# Minibinder design review: thioredoxin reductase

The target was thioredoxin reductase from Clostridiaceae.

Target sequence: MRGRGISYCATCDADFFTDLDVAVVGGGDSAITEAIYLTKFAESVTVIHRRDALRATKSLQDRAFHNPKIKFIWNSIVEEAVGDEILEGLLIKNKITGETRNLKVDGCFVFVGYEPISQLFQGKVTMDEKGYIVTDEDMRTNISGVFAAGDIRKKSLRQVVTAAADGAIAATTAEHYLESLK

Starting binder sequence: QYRTEKDGDTWTIEDKSGKSMTVIKEEYYANVYDSDGNKIVTFPADKSDESTRRKGEEVFDELIN

Computed backbone of the complex, before any changes:
Amino acid sequence: MRGRGISYCATCDADFFTDLDVAVVGGGDSAITEAIYLTKFAESVTVIHRRDALRATKSLQDRAFHNPKIKFIWNSIVEEAVGDEILEGLLIKNKITGETRNLKVDGCFVFVGYEPISQLFQGKVTMDEKGYIVTDEDMRTNISGVFAAGDIRKKSLRQVVTAAADGAIAATTAEHYLESLK
Amino acid sequence: QYRTEKDGDTWTIEDKSGKSMTVIKEEYYANVYDSDGNKIVTFPADKSDESTRRKGEEVFDELIN
Repeated sequence: MRGRGISYCATCDADFFTDLDVAVVGGGDSAITEAIYLTKFAESVTVIHRRDALRATKSLQDRAFHNPKIKFIWNSIVEEAVGDEILEGLLIKNKITGETRNLKVDGCFVFVGYEPISQLFQGKVTMDEKGYIVTDEDMRTNISGVFAAGDIRKKSLRQVVTAAADGAIAATTAEHYLESLK
Repeated sequence: QYRTEKDGDTWTIEDKSGKSMTVIKEEYYANVYDSDGNKIVTFPADKSDESTRRKGEEVFDELIN
């Protein structure tokens, strides 16, 4: 029996996660680290980045580009979450052309920096007065299936150590969330 | 329906309306460019030309629909 009572140990085993598609929003070290981690639990991971090049270290970029589960959508933002009650997809807008497309996903993980994101989710994701995304302690936003971690979220301290802690929590939350969809 | 032409590691995919894309294969991935030269997608690729063509056509189909 898997999932016996300590979900972290049981649910970290990649052999029980299949057929789920997820999106990661961002292009820095945290986004790419999490995208690679999520390939253990998802059938595919799509990285959506607002530019046409990643900011992550070259080592992380090389790992992501060599990963057969990772696809990239460049020059784009997430305009809208699609679904009733539960996330089913994303409406993605190319910032250069203005064209939109639907991407079917079961989860969306936001790891962008402080840069202005007023168009993200058409502003429907809850933000504080300074534009930081409001989450709970487990990185959940007000939109079911959408999570945010790192310096983009409302928190009292934005340092490398707190971003790393956010990432670890987000990874655990992502695993539990994806397991609950099966 | 699409017309797809290959020249070396480059595929050009075009529909009847004249909308087109270019897929350029690298060793482990392929980059997709719109007709204005903007990079829009990078997807995993292998040595199979058929696999690269199919994945490129899937990207093109998503852009139309």

All structures and binding outcomes described here were predicted by computation, and none was measured.

## Strands 5 and 3 and the binder's helix

The first candidate carried P44L, in the binder's strand 5, where the proline rested against the target's P68 and I70. Predicted affinity was far lower than for the starting design, which was retained. The variant could not be placed on the target with confidence. Proline's compact ring may have fitted a space that leucine could not, or its restricted backbone may have held the strand in shape.

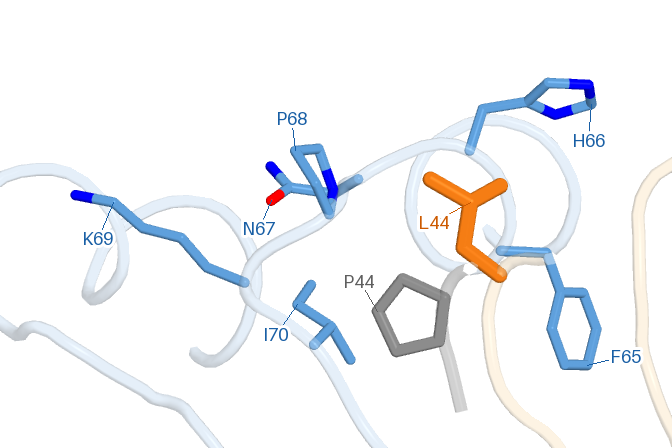
P44L beside target P68 and I70, with the old side chain in gray, the new one in orange and target residues in blue. Each close-up shows one of several predicted models, with close polar atoms joined by dashes; the description keeps to bonds found in a majority of the models.

K25R changed a lysine in the binder's strand 3 that had no consistent contact with the target. The candidate ranked higher and became the best design so far. The arginine made no lasting contact either, so the interface contacts did not explain the gain.

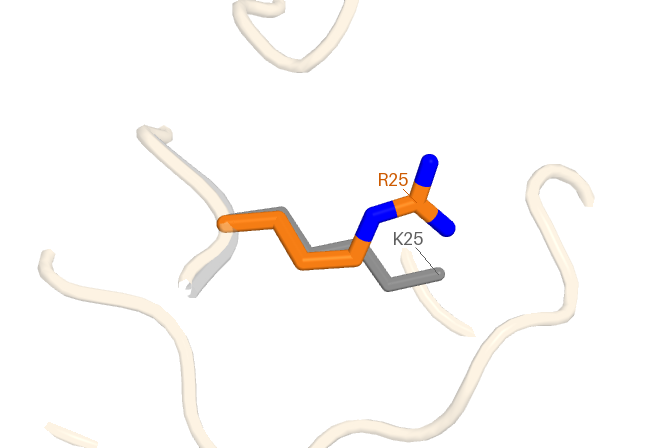
K25R, with no target residue near enough to be shown.

With K25R carried forward, E62F replaced a glutamate in the binder's helix that formed a salt bridge with target K71 (in the starting design, with target R101). The modelled interface improved greatly, making K25R+E62F the best design so far. The phenylalanine packed against target I73, R101 and L103. Binder L63 also gained a backbone hydrogen bond to target R101, while binder K19 came close to that arginine's like charge. Covering hydrophobic side chains and the arginine's nonpolar stem was probably worth more than an exposed salt bridge.

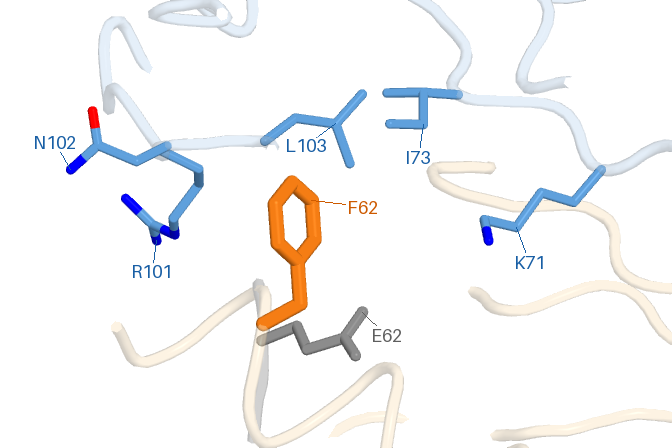
E62F with target K71, I73, R101 and L103.

S51A removed the hydroxyl from a serine in the same helix that had no stable partner on the target. The result was a predicted loss, and serine stayed. Alanine likewise made no steady contact, and binder P44 lost its packing against target K71. How the mutation led to either change was unclear.

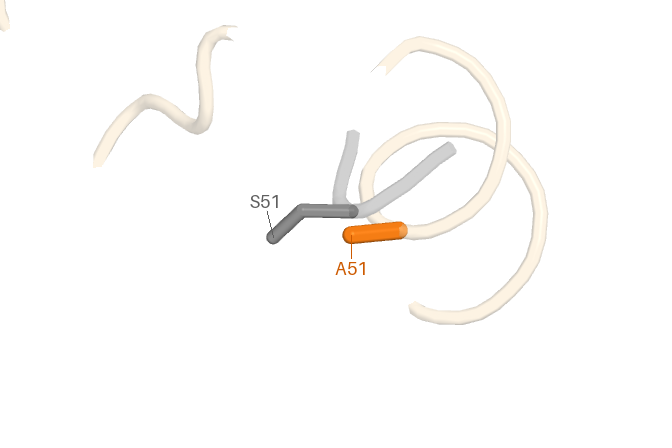
S51A in the binder's helix, with no target residue within drawing range.

## The loops facing target D52, W74 and H66

K39F altered the binder loop leading into strand 5. The lysine lay against target D52 and W74 and hydrogen-bonded to the backbone of D52, while its own backbone bonded to target N75. This candidate ranked far below the best design so far and was dropped. No reliable bound arrangement emerged, possibly because the site could not accommodate a broad, rigid ring.

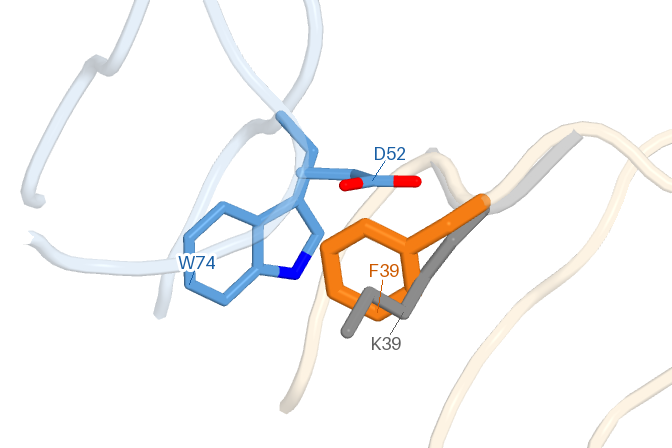
K39F overlaid on the earlier design's pose, next to target D52 and W74.

K39L put leucine in place of the same lysine beside target D52 and W74. Predicted affinity was essentially unchanged, and lysine was kept. Leucine preserved the packing on both residues and the backbone bond to target N75, but gave up the hydrogen bond to D52. Binder K19 also no longer sat near target R101. Neither the lysine's charge nor its side-chain hydrogen bond seemed essential, which pointed to shape or bulk as the problem with phenylalanine.

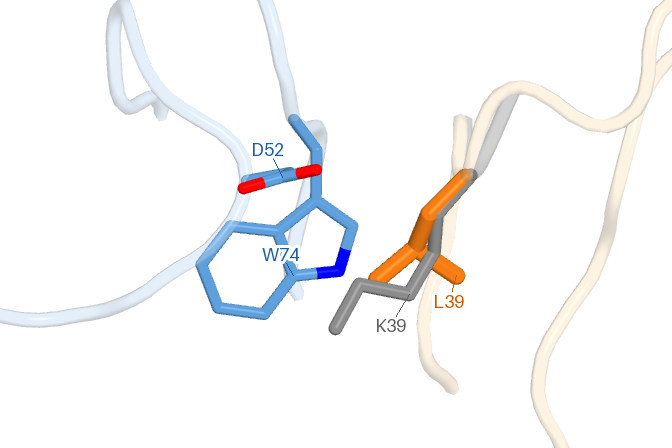
K39L alongside target D52 and W74.

In another binder loop, Y28Q replaced a tyrosine that leaned on F65 and H66 in a target helix. The modelled interface deteriorated, so the mutation was set aside. Glutamine packed against H66 and hydrogen-bonded to it, but no longer reached F65. The new bond apparently did not make up for the broader surface of the aromatic ring.

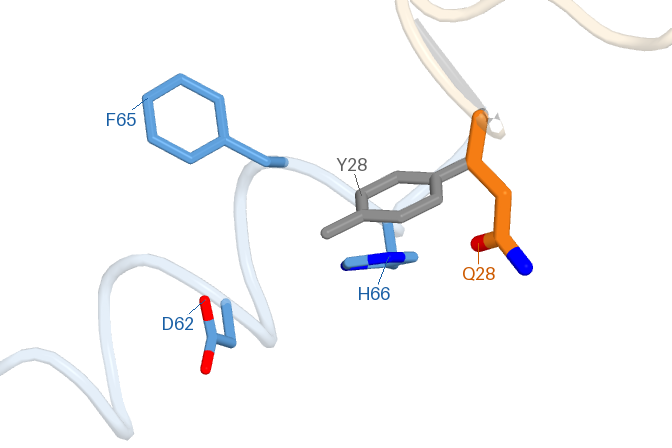
Y28Q facing target D62, F65 and H66.

## Around target R101 and K71

L63A shortened a residue in the binder's helix whose backbone hydrogen-bonded to target R101. The candidate ranked about level with the best design so far and was not adopted. Alanine only grazed R101, and binder K19 was no longer close to that arginine. Relief of charge repulsion may have offset the lost bond, or both may have mattered little.

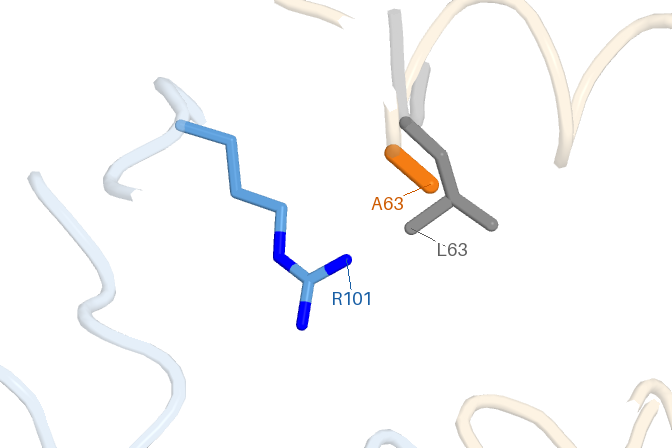
L63A next to target R101.

F43L changed a phenylalanine in the binder's strand 5 that made only glancing contact with target K71. A large predicted loss followed, and phenylalanine was retained. Leucine did pack against K71, but binder F62 lost target I73 and picked up target N102. The F43 ring may have supported the binder's own fold and so helped position the helix, a role that its target contacts would not reveal.

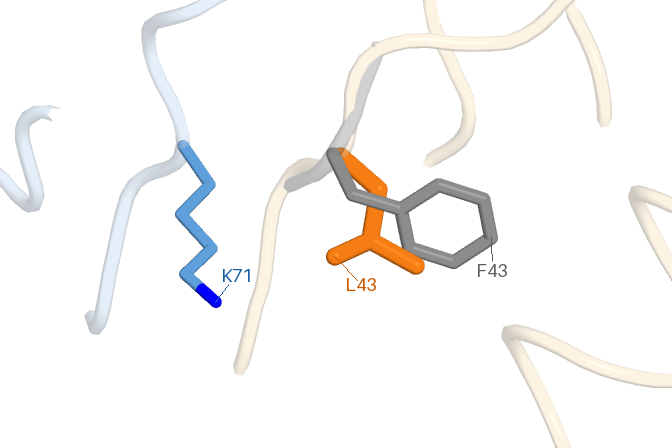
F43L beside target K71.

F62Y added a hydroxyl to the binder ring that lay across target I73, R101 and L103. Predicted affinity was lower, and F62 remained. Tyrosine kept only the packing against R101. Burying a hydroxyl without a hydrogen-bond partner is costly, which may have kept the ring away from the hydrophobic side chains.

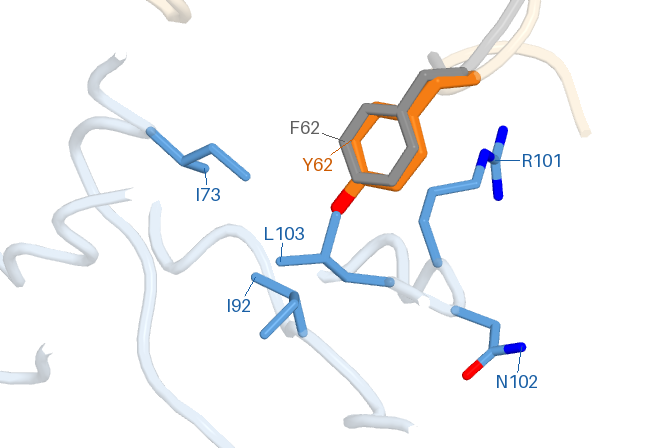
F62Y among target I73, I92, R101 and L103.

At the binder's C-terminus, N65T replaced an asparagine that just brushed target R101. The ranking hardly moved, and the mutation was not carried forward. Threonine had no persistent target contact, suggesting that this end residue contributed little.

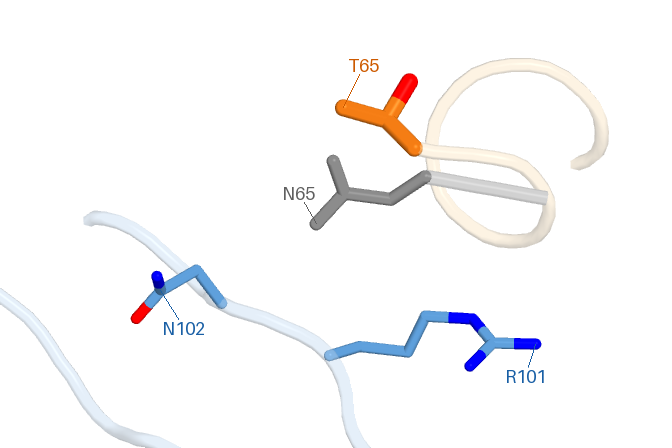
N65T near target R101 and N102.

K19H changed a lysine in the binder's strand 3 that formed a salt bridge with target E99 while lying near the positive charge of target R101. There was no clear predicted gain or loss, so lysine stayed. Histidine engaged neither residue consistently. Removing an attraction and a repulsion together plausibly left the balance where it was.

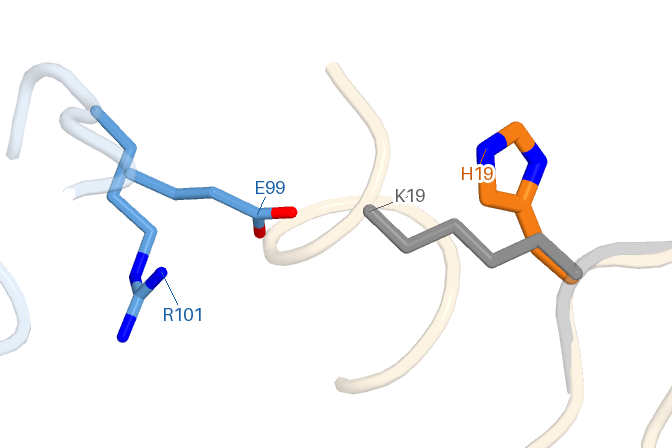
K19H with target E99 and R101.

## Along target P68 to W74 and the neighbouring surface

V41L enlarged a valine in the binder's strand 5 that lightly touched target F72 and W74. The candidate ranked about the same as the best design so far, which was kept. Leucine packed against target I73, while binder P44 lost contact with target K71. The added aliphatic contact was apparently too modest to yield a net benefit.

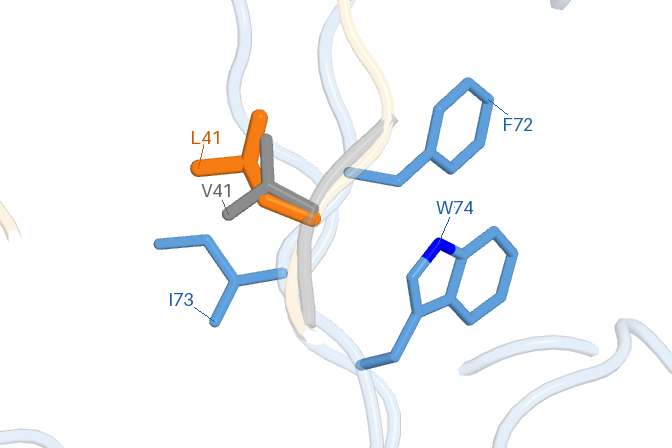
V41L opposite target F72, I73 and W74.

N38P introduced proline into the binder loop before strand 5, where asparagine rested on target I96. This candidate ranked far worse and was discarded. Its placement on the target was too uncertain to assign contacts. Proline restricts the backbone and lacks an amide hydrogen, so it may have distorted the loop that positioned binder K39 and I40.

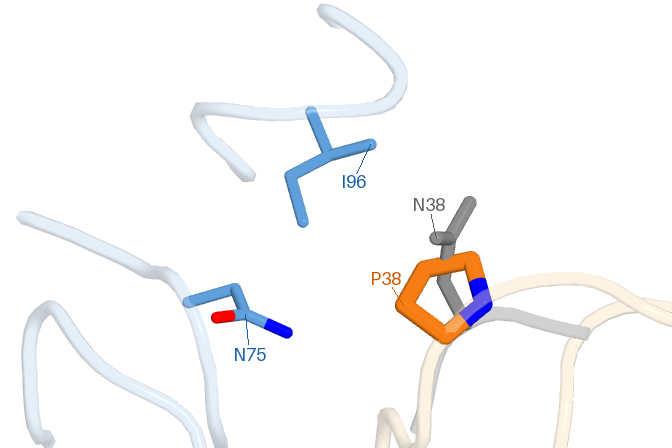
N38P near target N75 and I96.

F62D put a short acidic side chain in place of the binder phenylalanine covering target I73, R101 and L103. The modelled interface deteriorated, and F62 was again retained. Aspartate formed a salt bridge with R101, but the ring's packing and the backbone bond from binder L63 were gone. Elsewhere, binder V41 and F43 gained packing on target K71, and binder K19 was no longer near R101. As with the original glutamate, charge pairing seemed a poorer match here than hydrophobic coverage.

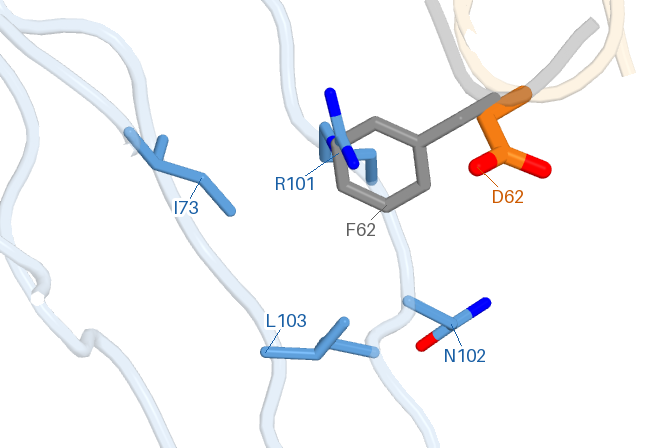
F62D with target I73, R101, N102 and L103.

P44V substituted valine for the binder proline, which in the best design so far contacted target P68, I70 and K71. Predicted affinity fell sharply, and proline stayed. As with leucine, no dependable binding position was found. That a smaller hydrophobic residue also fared so poorly suggested that proline's ring shape or backbone constraint mattered more than size alone.

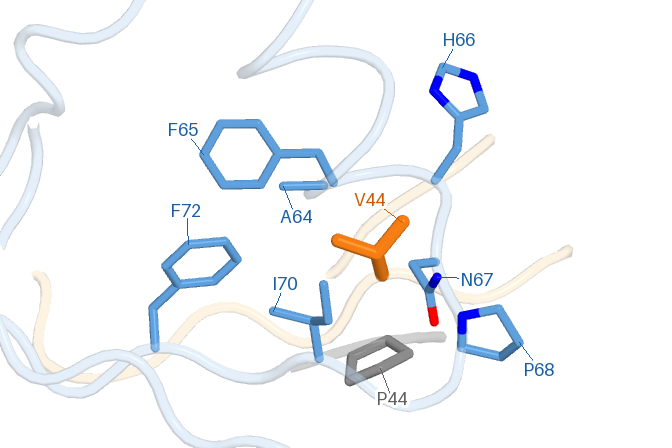
P44V superimposed on the earlier design's pose, near target F65, P68, I70 and F72.

V41F placed an aromatic ring where the binder's valine made only light contact with target F72 and W74. The candidate ranked better and became the best design so far. Phenylalanine packed along target K71, F72 and I73. The backbones of binder F62 and I64 gained hydrogen bonds to target R101, while binder P44 lost its contact with target K71. The ring probably covered more of the target strand than valine or leucine could, and the new backbone bonds may have added to the gain.

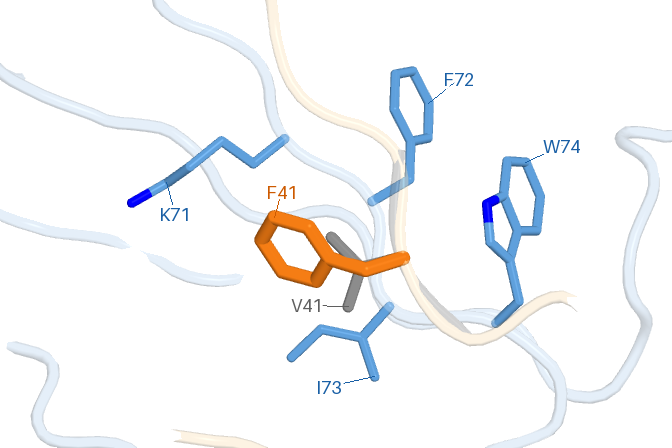
V41F opposite target K71, F72, I73 and W74.

## The whole interface

The best design overall was K25R+E62F+V41F. It ranked far higher than the starting design, and its interface was predicted with confidence.

Final binder sequence: QYRTEKDGDTWTIEDKSGKSMTVIREEYYANVYDSDGNKIFTFPADKSDESTRRKGEEVFDFLIN

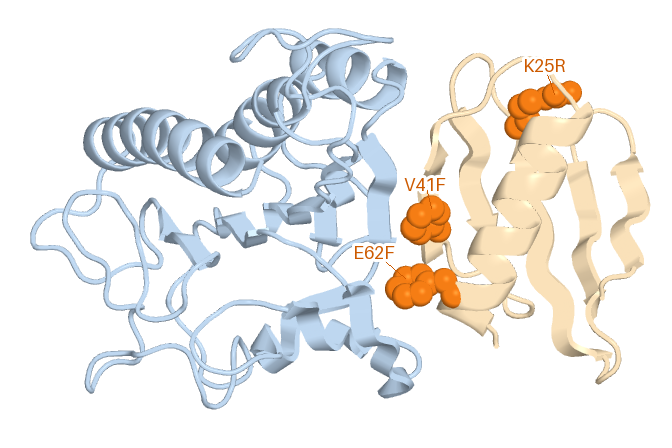
The final complex, with the target in pale blue, the binder in pale orange and side chains that differ from the start as orange spheres.

The predictions favored a binder that paired a strand with the target's own, through backbone hydrogen bonds from binder I40 to target W74 and from binder T42 to target F72. T42 also packed against target F65, F72 and W74 and made a further hydrogen bond to W74, while binder Y29 lay against target F65. I40, T42 and Y29 were never mutated, so their side-chain preferences remained untested.

Around this pairing, the predictions favored phenylalanine at binder positions 41 and 62. In the final model, F41 covered target K71 to I73 and F62 covered target R101 and L103, with the backbone of binder residues 62 to 64 hydrogen-bonding to R101. They also favored keeping the binder's proline at 44, aromatic rings at 28 and 43, and asparagine at 38, with either lysine or leucine at 39. Away from the contacts, arginine at 25 and serine at 51 were preferred for reasons the interface did not show.

The binder changes to avoid, by these predictions, were an acid or a hydroxyl-bearing ring at 62, leucine or valine at 44, proline at 38, phenylalanine at 39, leucine at 43 and glutamine at 28. At both 28 and 62, aromatic packing ranked above a side-chain hydrogen bond or salt bridge made in its place.